# Minibinder design against an Alcaligenaceae thioesterase

This site on a thioesterase from Alcaligenaceae poses a mixed chemical problem. Its strands expose hydrophobic side chains among threonines, while arginines and a lysine put positive charge at the margins. A binder has to cover the greasy surface and also accommodate the polar groups around it.

Target sequence: MDRPVAMQAFNNAIETEKPDFETFFLARFLDLRFAYPENTCVVTFELKDFMFNPQGSLHGGIIATALDISMGHLLKHVQGPGTTLEMKTQYVKAARQGTVTCKGEFTRRGRTVSFLKSTMVDDQDQVIAFATATWMQLKSAS

Starting binder, a helical protein of 86 residues: MSRFERAFEKFVDDDDDDEQAKLDILERMVDHARNSSEVALVMRMLNIFAENNGIEDSPEFQKLMRKAQRKFRRLLAREADDDHHH

Folding the sequences together gives this model.
Amino acid sequence: MDRPVAMQAFNNAIETEKPDFETFFLARFLDLRFAYPENTCVVTFELKDFMFNPQGSLHGGIIATALDISMGHLLKHVQGPGTTLEMKTQYVKAARQGTVTCKGEFTRRGRTVSFLKSTMVDDQDQVIAFATATWMQLKSAS
Amino acid sequence: MSRFERAFEKFVDDDDDDEQAKLDILERMVDHARNSSEVALVMRMLNIFAENNGIEDSPEFQKLMRKAQRKFRRLLAREADDDHHH
Repeated sequence: MDRPVAMQAFNNAIETEKPDFETFFLARFLDLRFAYPENTCVVTFELKDFMFNPQGSLHGGIIATALDISMGHLLKHVQGPGTTLEMKTQYVKAARQGTVTCKGEFTRRGRTVSFLKSTMVDDQDQVIAFATATWMQLKSAS
Repeated sequence: MSRFERAFEKFVDDDDDDEQAKLDILERMVDHARNSSEVALVMRMLNIFAENNGIEDSPEFQKLMRKAQRKFRRLLAREADDDHHH
């Protein structure tokens, strides 16, 4: 692991995080970039070696995290915060370098429960992974 | 479509803000759940519903969650026995 790169990512995250969508610590640590074109949420980040499993590819847990974040941020953007009821992830291809992009989309919008999907692709537009999920609205703000 | 699925669909699109009506739907989902995955889904929904409505400590919610937990354990045990036949 490149310790200076990891330490820089941590320090940038701790110095800039706010407890809110897009800005929470994990989003800042992974340096996630967000966009919301036409009823989607696009999450983009550059791979760093501290994100890797012991075999040297993007960790399956981080893949699932980015897919989940793209769906949760889409839901929040359109109709307010929700939380995951269940999520299924299908892994397709290892990712070892470059930039990856998740695109969150609704498959069905409900007032209380919504169904979403997200696809992660690499910078050559090859599918890395895909998720489907069910989300429930949160009604009370803290 | 199973009775579980019909109850879930009713919860998905329900416009009624009546807390008790929604709890009744969730209890029907527990009652009609056929496997551990269906019970786990309802347990997740119950926890979120309880937080949304501030009823985590209510005896009614706690009783329903205990019912769901007992059913979950029964179904997991049955499914583990079925897997030993493979």

All structures and outcomes here are computed predictions, with no measured affinity behind them.

Residues cited with numbers of 83 or higher belong to the target, and lower numbers to the binder. At the start, the binder's helix 1 lies against the target's Val113 and Phe115, with acidic residues reaching Arg108 and Arg111. Helix 3 covers Thr83, Leu85 and Met136 and extends to Lys139. Each step is made on the running best and compared with it.

Step 1. Predicted affinity class for Val12Ala: essentially unaltered. In helix 1, valine packs against Val113 and Phe115, whereas alanine reaches only Val113. Asp13 also loses its salt bridge to Arg108. Neither lost contact appears essential here, and the starting design remains the running best.

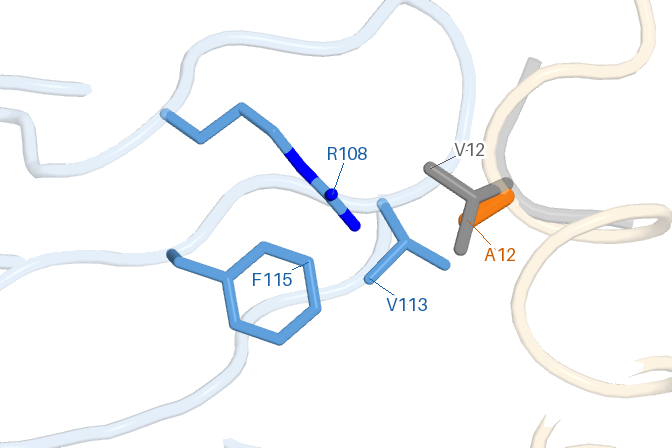
Val12Ala near the target's Arg108, Val113 and Phe115, with the old side chain gray, the new one orange and target residues blue. These views use one predicted model apiece and draw its polar contacts as dashes; a bond that most other predictions lack is treated as absent in the text.

Step 2. The Met45Ile + Phe49Arg variant is predicted to lose much of its affinity for the target. Both edits are in helix 3. Isoleucine keeps methionine's contacts with Leu85 and Met136, but Arg49 replaces a ring that grazes Met136 with a positive charge near Lys139. Asn52 also loses its hydrogen bond to the Gln137 backbone. Charge repulsion is a plausible cause, though untested alone. The pair is dropped.

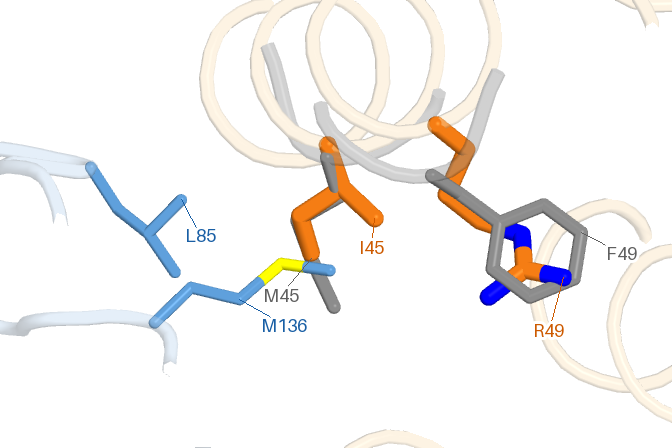
Met45Ile + Phe49Arg with the target's Leu85 and Met136.

Step 3. Adding Glu9Ile + Asp15Ile + Asn52Gln should make predicted binding far weaker. The isoleucines, in helix 1 and the following loop, give up salt bridges to Arg108 and Arg111 and find no lasting replacement. In helix 3, the longer Gln52 still rests on Leu138 and Lys139 but misses asparagine's hydrogen bonds to the Gln137 and Lys139 backbone. Phe11 and Val12 lose packing too, so the blame cannot be assigned. None is kept.

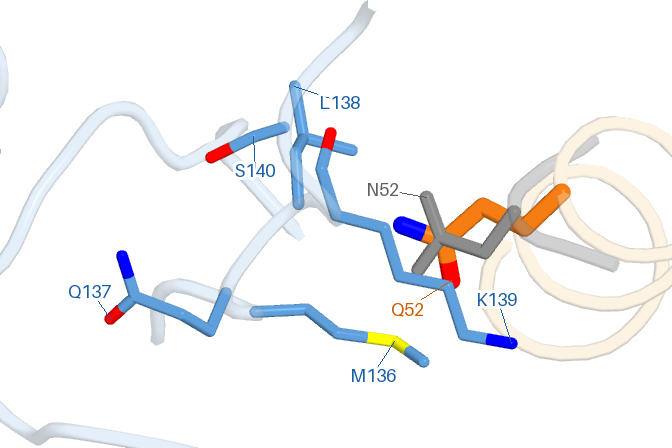
Asn52Gln beside the target's Gln137, Leu138 and Lys139.

Step 4. Predicted affinity class for Val12Leu + Asp13Ser + Lys22Arg: compromised. Leu12 packs on the same residues as valine, and Ser13 gives up the Arg108 salt bridge. In helix 2, Arg22 hydrogen-bonds to Thr112, where lysine sat near the like charge of Lys139. Since the same bridge disappears harmlessly in step 1, the contacts do not clearly explain the decline. The running best stands.

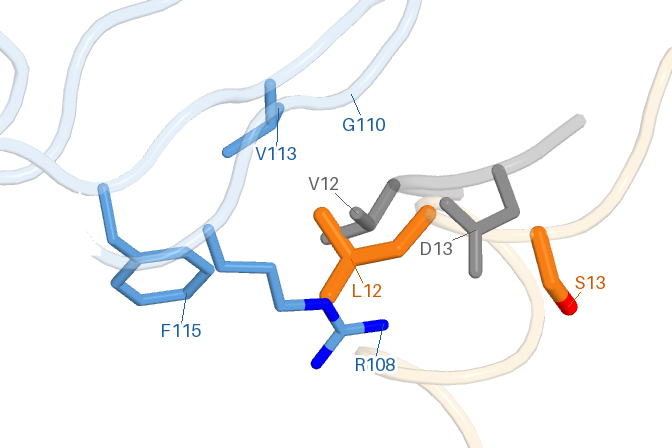
Val12Leu + Asp13Ser near the target's Arg108, Val113 and Phe115.

Step 5. The Phe11Val + Asn52Leu variant is expected to lose affinity sharply. It cannot be placed on the target with confidence, so its new contacts are unknown. Valine is much smaller than the helix 1 ring that spans Thr112, Val113 and Met136, and leucine lacks the amide with which Asn52 bonds to the target backbone. Either loss could be responsible, and both edits are discarded.

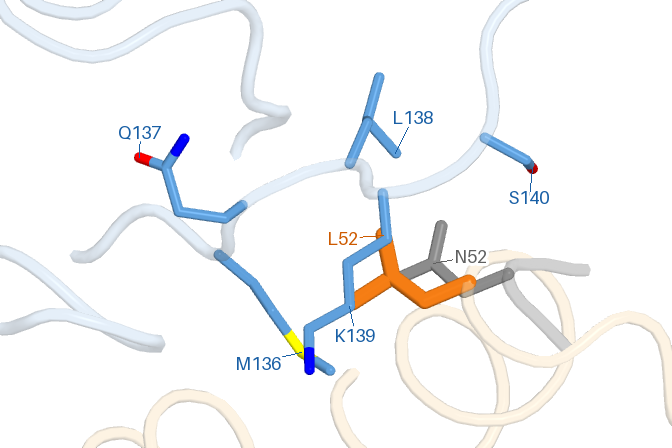
Asn52Leu, with the variant laid onto the earlier design's pose, beside the target's Gln137, Leu138 and Lys139.

Step 6. Adding Phe8Gln + Asp17Glu + Lys22Ala should weaken modelled binding greatly. Again no reliable pose emerges. Asp17, in the loop, has no stable target contact, and Lys22 sits near a like charge. That leaves the exchange of Phe8, which packs on Phe115 from helix 1, for a polar amide as the likeliest cause, though it is not isolated. The set is dropped.

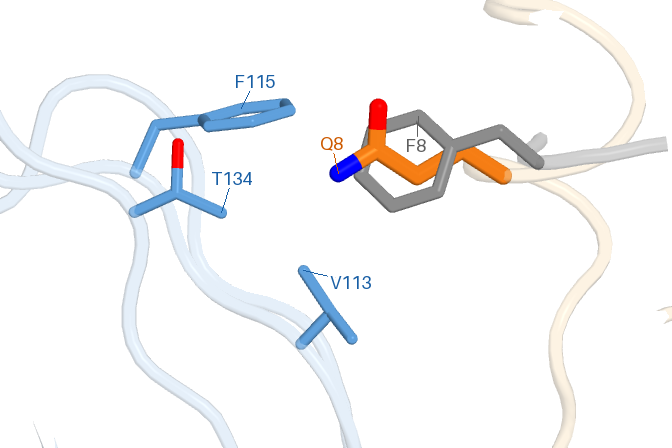
Phe8Gln with the target's Val113, Phe115 and Thr134.

Step 7. Predicted affinity class for Arg44Gln + Asn52Asp: severely compromised. The variant has no trustworthy pose. In helix 3, Arg44 hydrogen-bonds to Thr83 and the Thr84 backbone while lying on Leu85, a reach that glutamine may lack. Aspartate matches asparagine's size but cannot donate a side-chain hydrogen bond. Both edits plausibly remove polar anchors, and neither is kept.

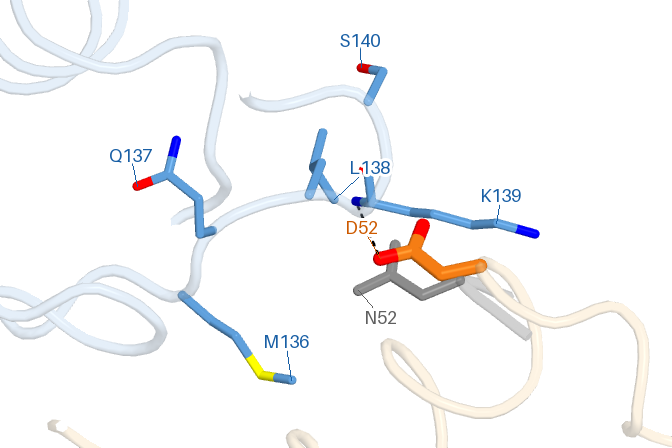
Asn52Asp near the target's Gln137, Leu138 and Lys139.

Step 8. The Asp82Asn variant is predicted to keep roughly the affinity of the running best. This helix 4 position makes no lasting target contact with either side chain, which probably explains why its charge matters little. The edit is not carried forward.

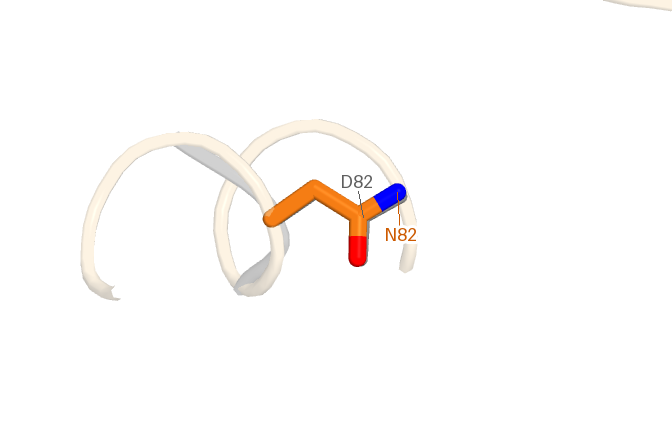
Asp82Asn, with no target residue close enough to be drawn.

Step 9. Adding Glu9Tyr + Phe11Leu + Asp13Arg should make computed binding much weaker. Tyr9 gains packing on Phe115, but both helix 1 salt bridges to Arg108 disappear, and Arg13 brings a like charge to its edge. Leu11 only brushes Thr112, leaving Val113 and Met136 without the ring's cover. Poorer packing and poorer charge pairing may both contribute. The edits are set aside.

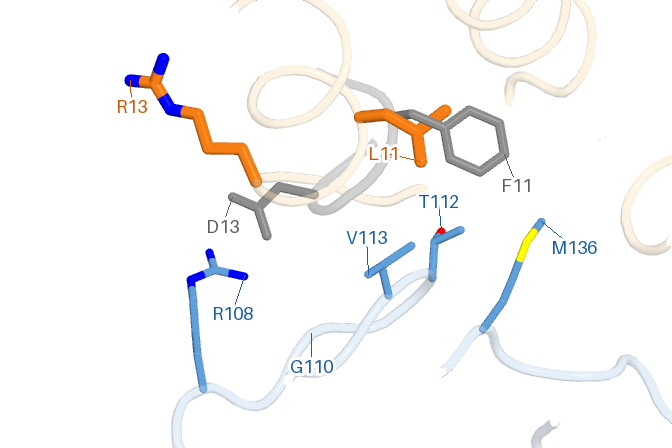
Phe11Leu + Asp13Arg with the target's Arg108, Thr112, Val113 and Met136.

Step 10. Predicted affinity class for Leu41Ala: severely compromised. Leucine in helix 3 packs on the target's Leu85, and trimming it to a methyl group leaves no dependable pose. As a single edit, this is direct evidence that the position matters, probably through that hydrophobic contact. Leu41 stays.

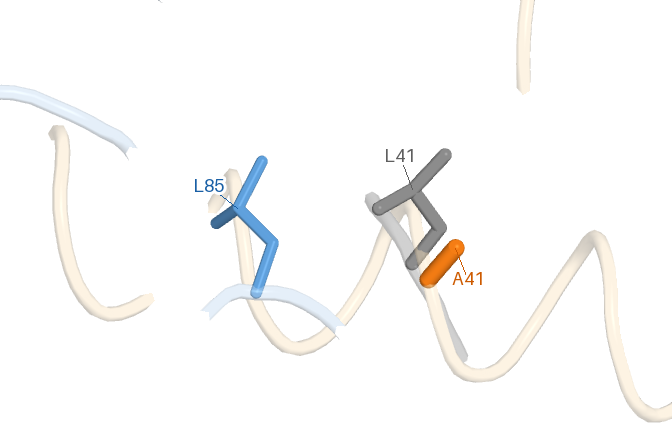
Leu41Ala beside the target's Leu85.

Step 11. The Ile48Val variant is predicted to gain affinity for the target. Valine, one carbon smaller, keeps this helix 3 position against Thr83 and Met136, while Met45 loses its contact with Met136. The helix may seat more comfortably, but the contacts alone do not explain the gain. This becomes the running best.

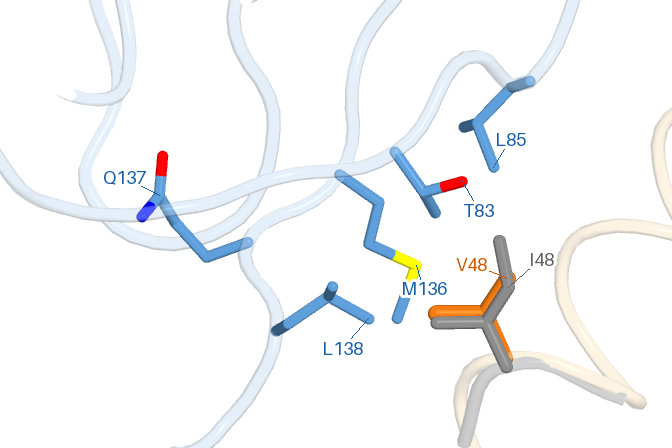
Ile48Val among the target's Thr83, Leu85, Met136 and Leu138.

Step 12. Adding Asp14Glu + Leu41Val should make predicted binding far weaker. In the loop, Glu14 loses aspartate's slight touch on Thr112. Val41 retains Glu86 but no longer reaches Leu85, echoing step 10. Met45 regains Met136, but Val12 leaves Phe115, and Asp15 and Asp17 lose polar contacts with Arg111. The shorter side chain at 41 is the likelier culprit. The pair is dropped.

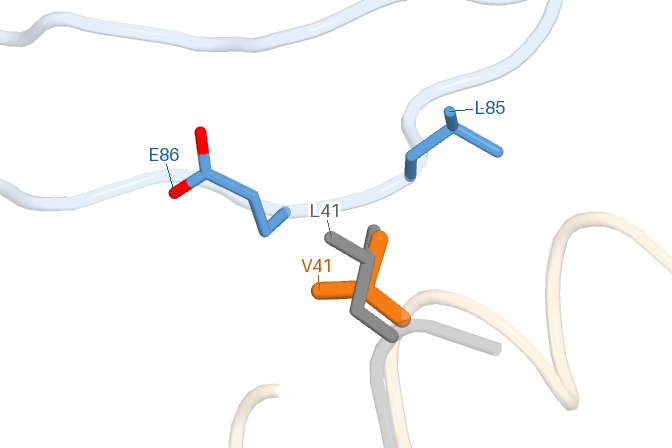
Leu41Val with the target's Leu85 and Glu86.

Step 13. Predicted affinity class for Asp14Ser + Lys22Gln: improved. Both old residues only graze Thr112, whereas Ser14 hydrogen-bonds to it through the binder backbone and Gln22 adds a hydrogen bond from helix 2. Val12 gains backbone-to-backbone bonds with Arg111 and Thr112, and Phe8 reaches Val113. Salt bridges from Asp13 and Asp17 and a backbone bond from Asp15 are lost, suggesting that a close fit along this loop outweighs them. Both edits enter the running best, with the credit shared.

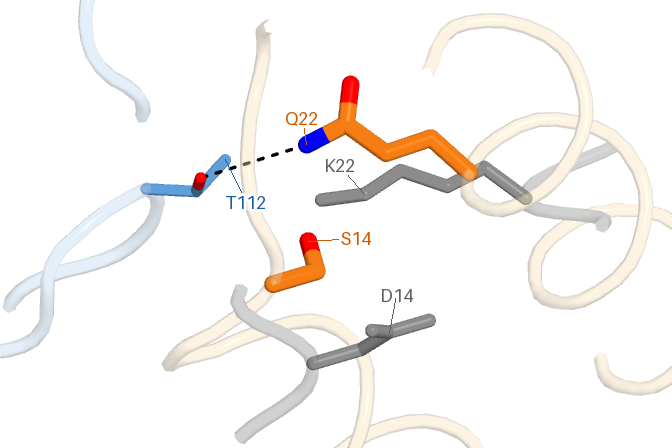
Asp14Ser + Lys22Gln around the target's Thr112.

Step 14. The Met45Phe + Asn52Ser variant is expected to lose a great deal of affinity. Phe45 keeps Leu85 and adds Val113, but Leu41 comes off Leu85 and Phe8 off Val113, as if the ring crowds its neighbours. The short Ser52 keeps the bond to the Lys139 backbone but loses the one to Gln137 and the packing on Leu138 and Lys139. Either edit could account for the drop, and neither is kept.

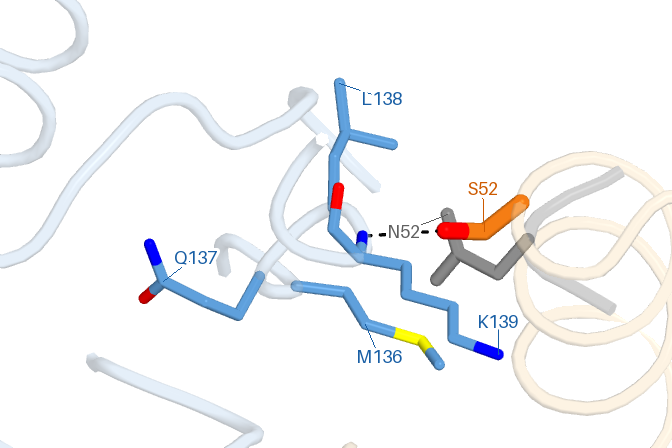
Asn52Ser beside the target's Gln137, Leu138 and Lys139.

Step 15. Adding Phe11Leu + Asp13Ala should weaken modelled binding greatly. As in step 9, leucine hardly reaches Thr112 and abandons Val113 and Met136. Ala13 loses aspartate's hydrogen bond to the Arg111 backbone, and Val12 loses its backbone bond to Val113. The repeated packing loss implicates position 11, although position 13 changes both times. The running best stands.

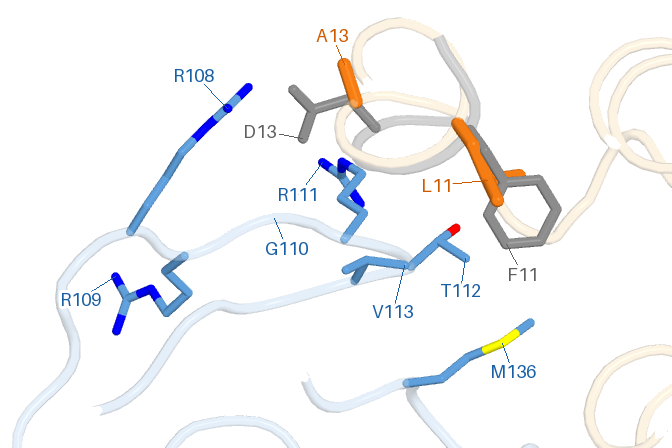
Phe11Leu + Asp13Ala with the target's Arg111, Thr112, Val113 and Met136.

Step 16. Predicted affinity class for Glu9Gln: compromised. Neutralizing this helix 1 side chain reduces its Arg108 salt bridge to a glancing contact. Asp13 and Asp16 form bridges to Arg108 and Arg111, but Phe8 leaves Val113 and Val12 loses its backbone bonds to Arg111 and Thr112. A firm contact at position 9 may help hold the helix in register. The edit is dropped.

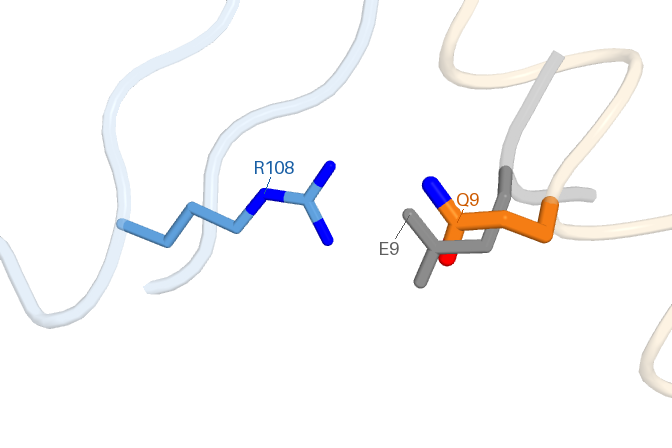
Glu9Gln next to the target's Arg108.

Step 17. The Glu9Leu + Val12Ala + Phe72Tyr variant is predicted to gain affinity. Leu9 trades the salt bridge for packing on Arg108 and Phe115, while Asp13 switches from the Arg111 backbone to a bridge with Arg108. Ala12 gives up Phe115 but keeps its backbone bonds to Arg111, Thr112 and Val113. Position 72, in helix 4, has no stable target contact either way. Leucine plausibly suits the hydrocarbon stem of Arg108 and the nearby ring, though its effect is not isolated. All three edits join the running best.

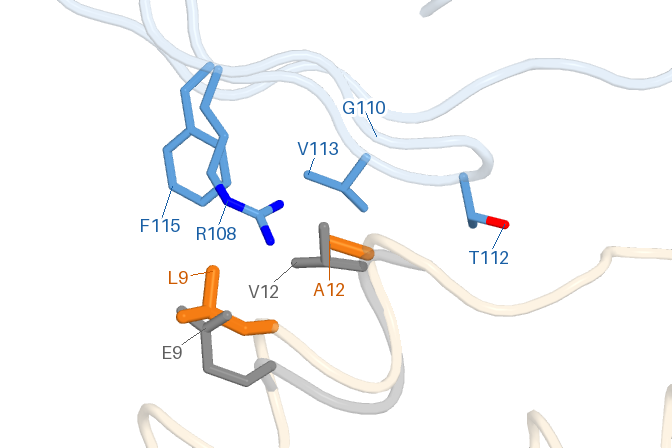
Glu9Leu + Val12Ala with the target's Arg108, Val113 and Phe115.

Step 18. Adding Phe8Tyr + Ala12Ile + Asn53Asp should make predicted binding far weaker. Tyr8 keeps Val113 and Phe115 but loses Thr134. Ile12 reaches Phe115, while Leu9 loses both Phe115 and Arg108, suggesting competition for space. In helix 3, Asp53 turns a hydrogen bond with Lys139 into a salt bridge, which does not rescue the combination. None is carried forward.

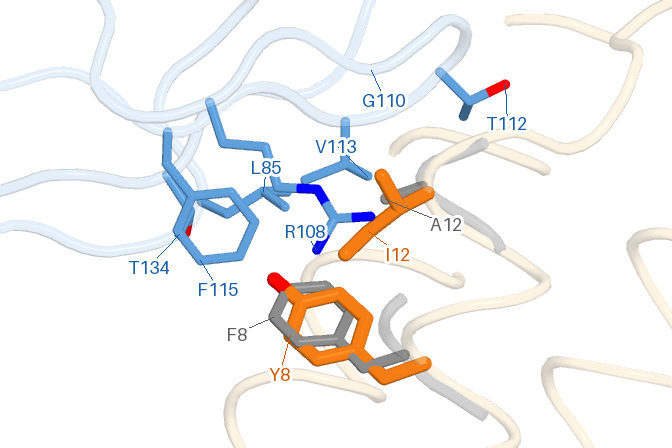
Phe8Tyr + Ala12Ile near the target's Arg108, Val113, Phe115 and Thr134.

Step 19. Predicted affinity class for Asp13Glu + Leu41Phe: severely compromised. The longer Glu13 loses the Arg108 salt bridge and only skims Arg109, Gly110 and Arg111, while Leu9 also comes off Arg108. Phe41 touches Leu85 and Glu86 just as leucine does, so any penalty from its bulk is not evident in the contacts. The pair is dropped.

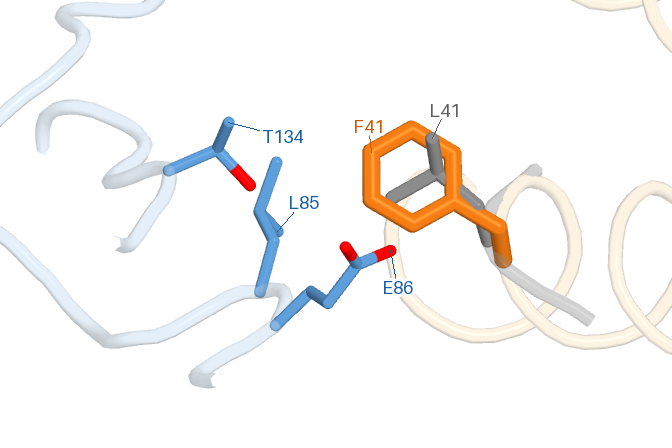
Leu41Phe with the target's Leu85, Glu86 and Thr134.

The best design overall comes from step 17 and carries Glu9Leu + Val12Ala + Asp14Ser + Lys22Gln + Ile48Val + Phe72Tyr. It is predicted to bind far better than the start, with a confidently modelled interface.

Final binder: MSRFERAFLKFADSDDDDEQAQLDILERMVDHARNSSEVALVMRMLNVFAENNGIEDSPEFQKLMRKAQRKYRRLLAREADDDHHH

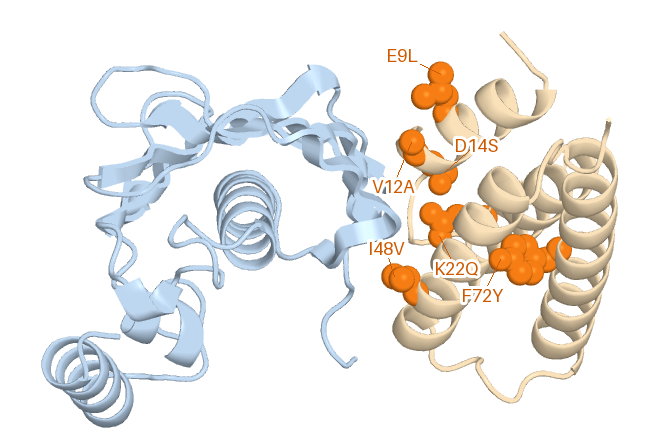
The whole final complex, with the target pale blue, the binder pale orange and the side chains that differ from the start as orange spheres.

For this target, the predictions favor a closely fitted hydrophobic centre. That means phenylalanines at binder positions 8 and 11 over Val113, Phe115 and Met136, Leu41 and Met45 on Leu85, and the compact Val48 against Thr83 and Met136. Single edits support the choices at 41 and 48, while the others rest on combinations.

At the edges, they favor hydrogen bonds to the target's backbone and threonines. Arg44 serves Thr83 and Thr84, and Asn52 serves Gln137 and Lys139, with every variant that replaces it faring much worse. Ala12 lies along the Arg111 to Val113 backbone, with neutral, polar Ser14 and Gln22 at Thr112. Position 9 appears to need real contact with Arg108, by salt bridge or by leucine packing, with Asp13 alongside to pair the charge.

The predictions argue against shrinking Leu41 and, less directly, against replacing the helix 1 rings, enlarging positions 12 and 45, or bringing positive charge near Arg108 or Lys139. Extra salt bridges do not appear to compensate for lost packing or backbone hydrogen bonds.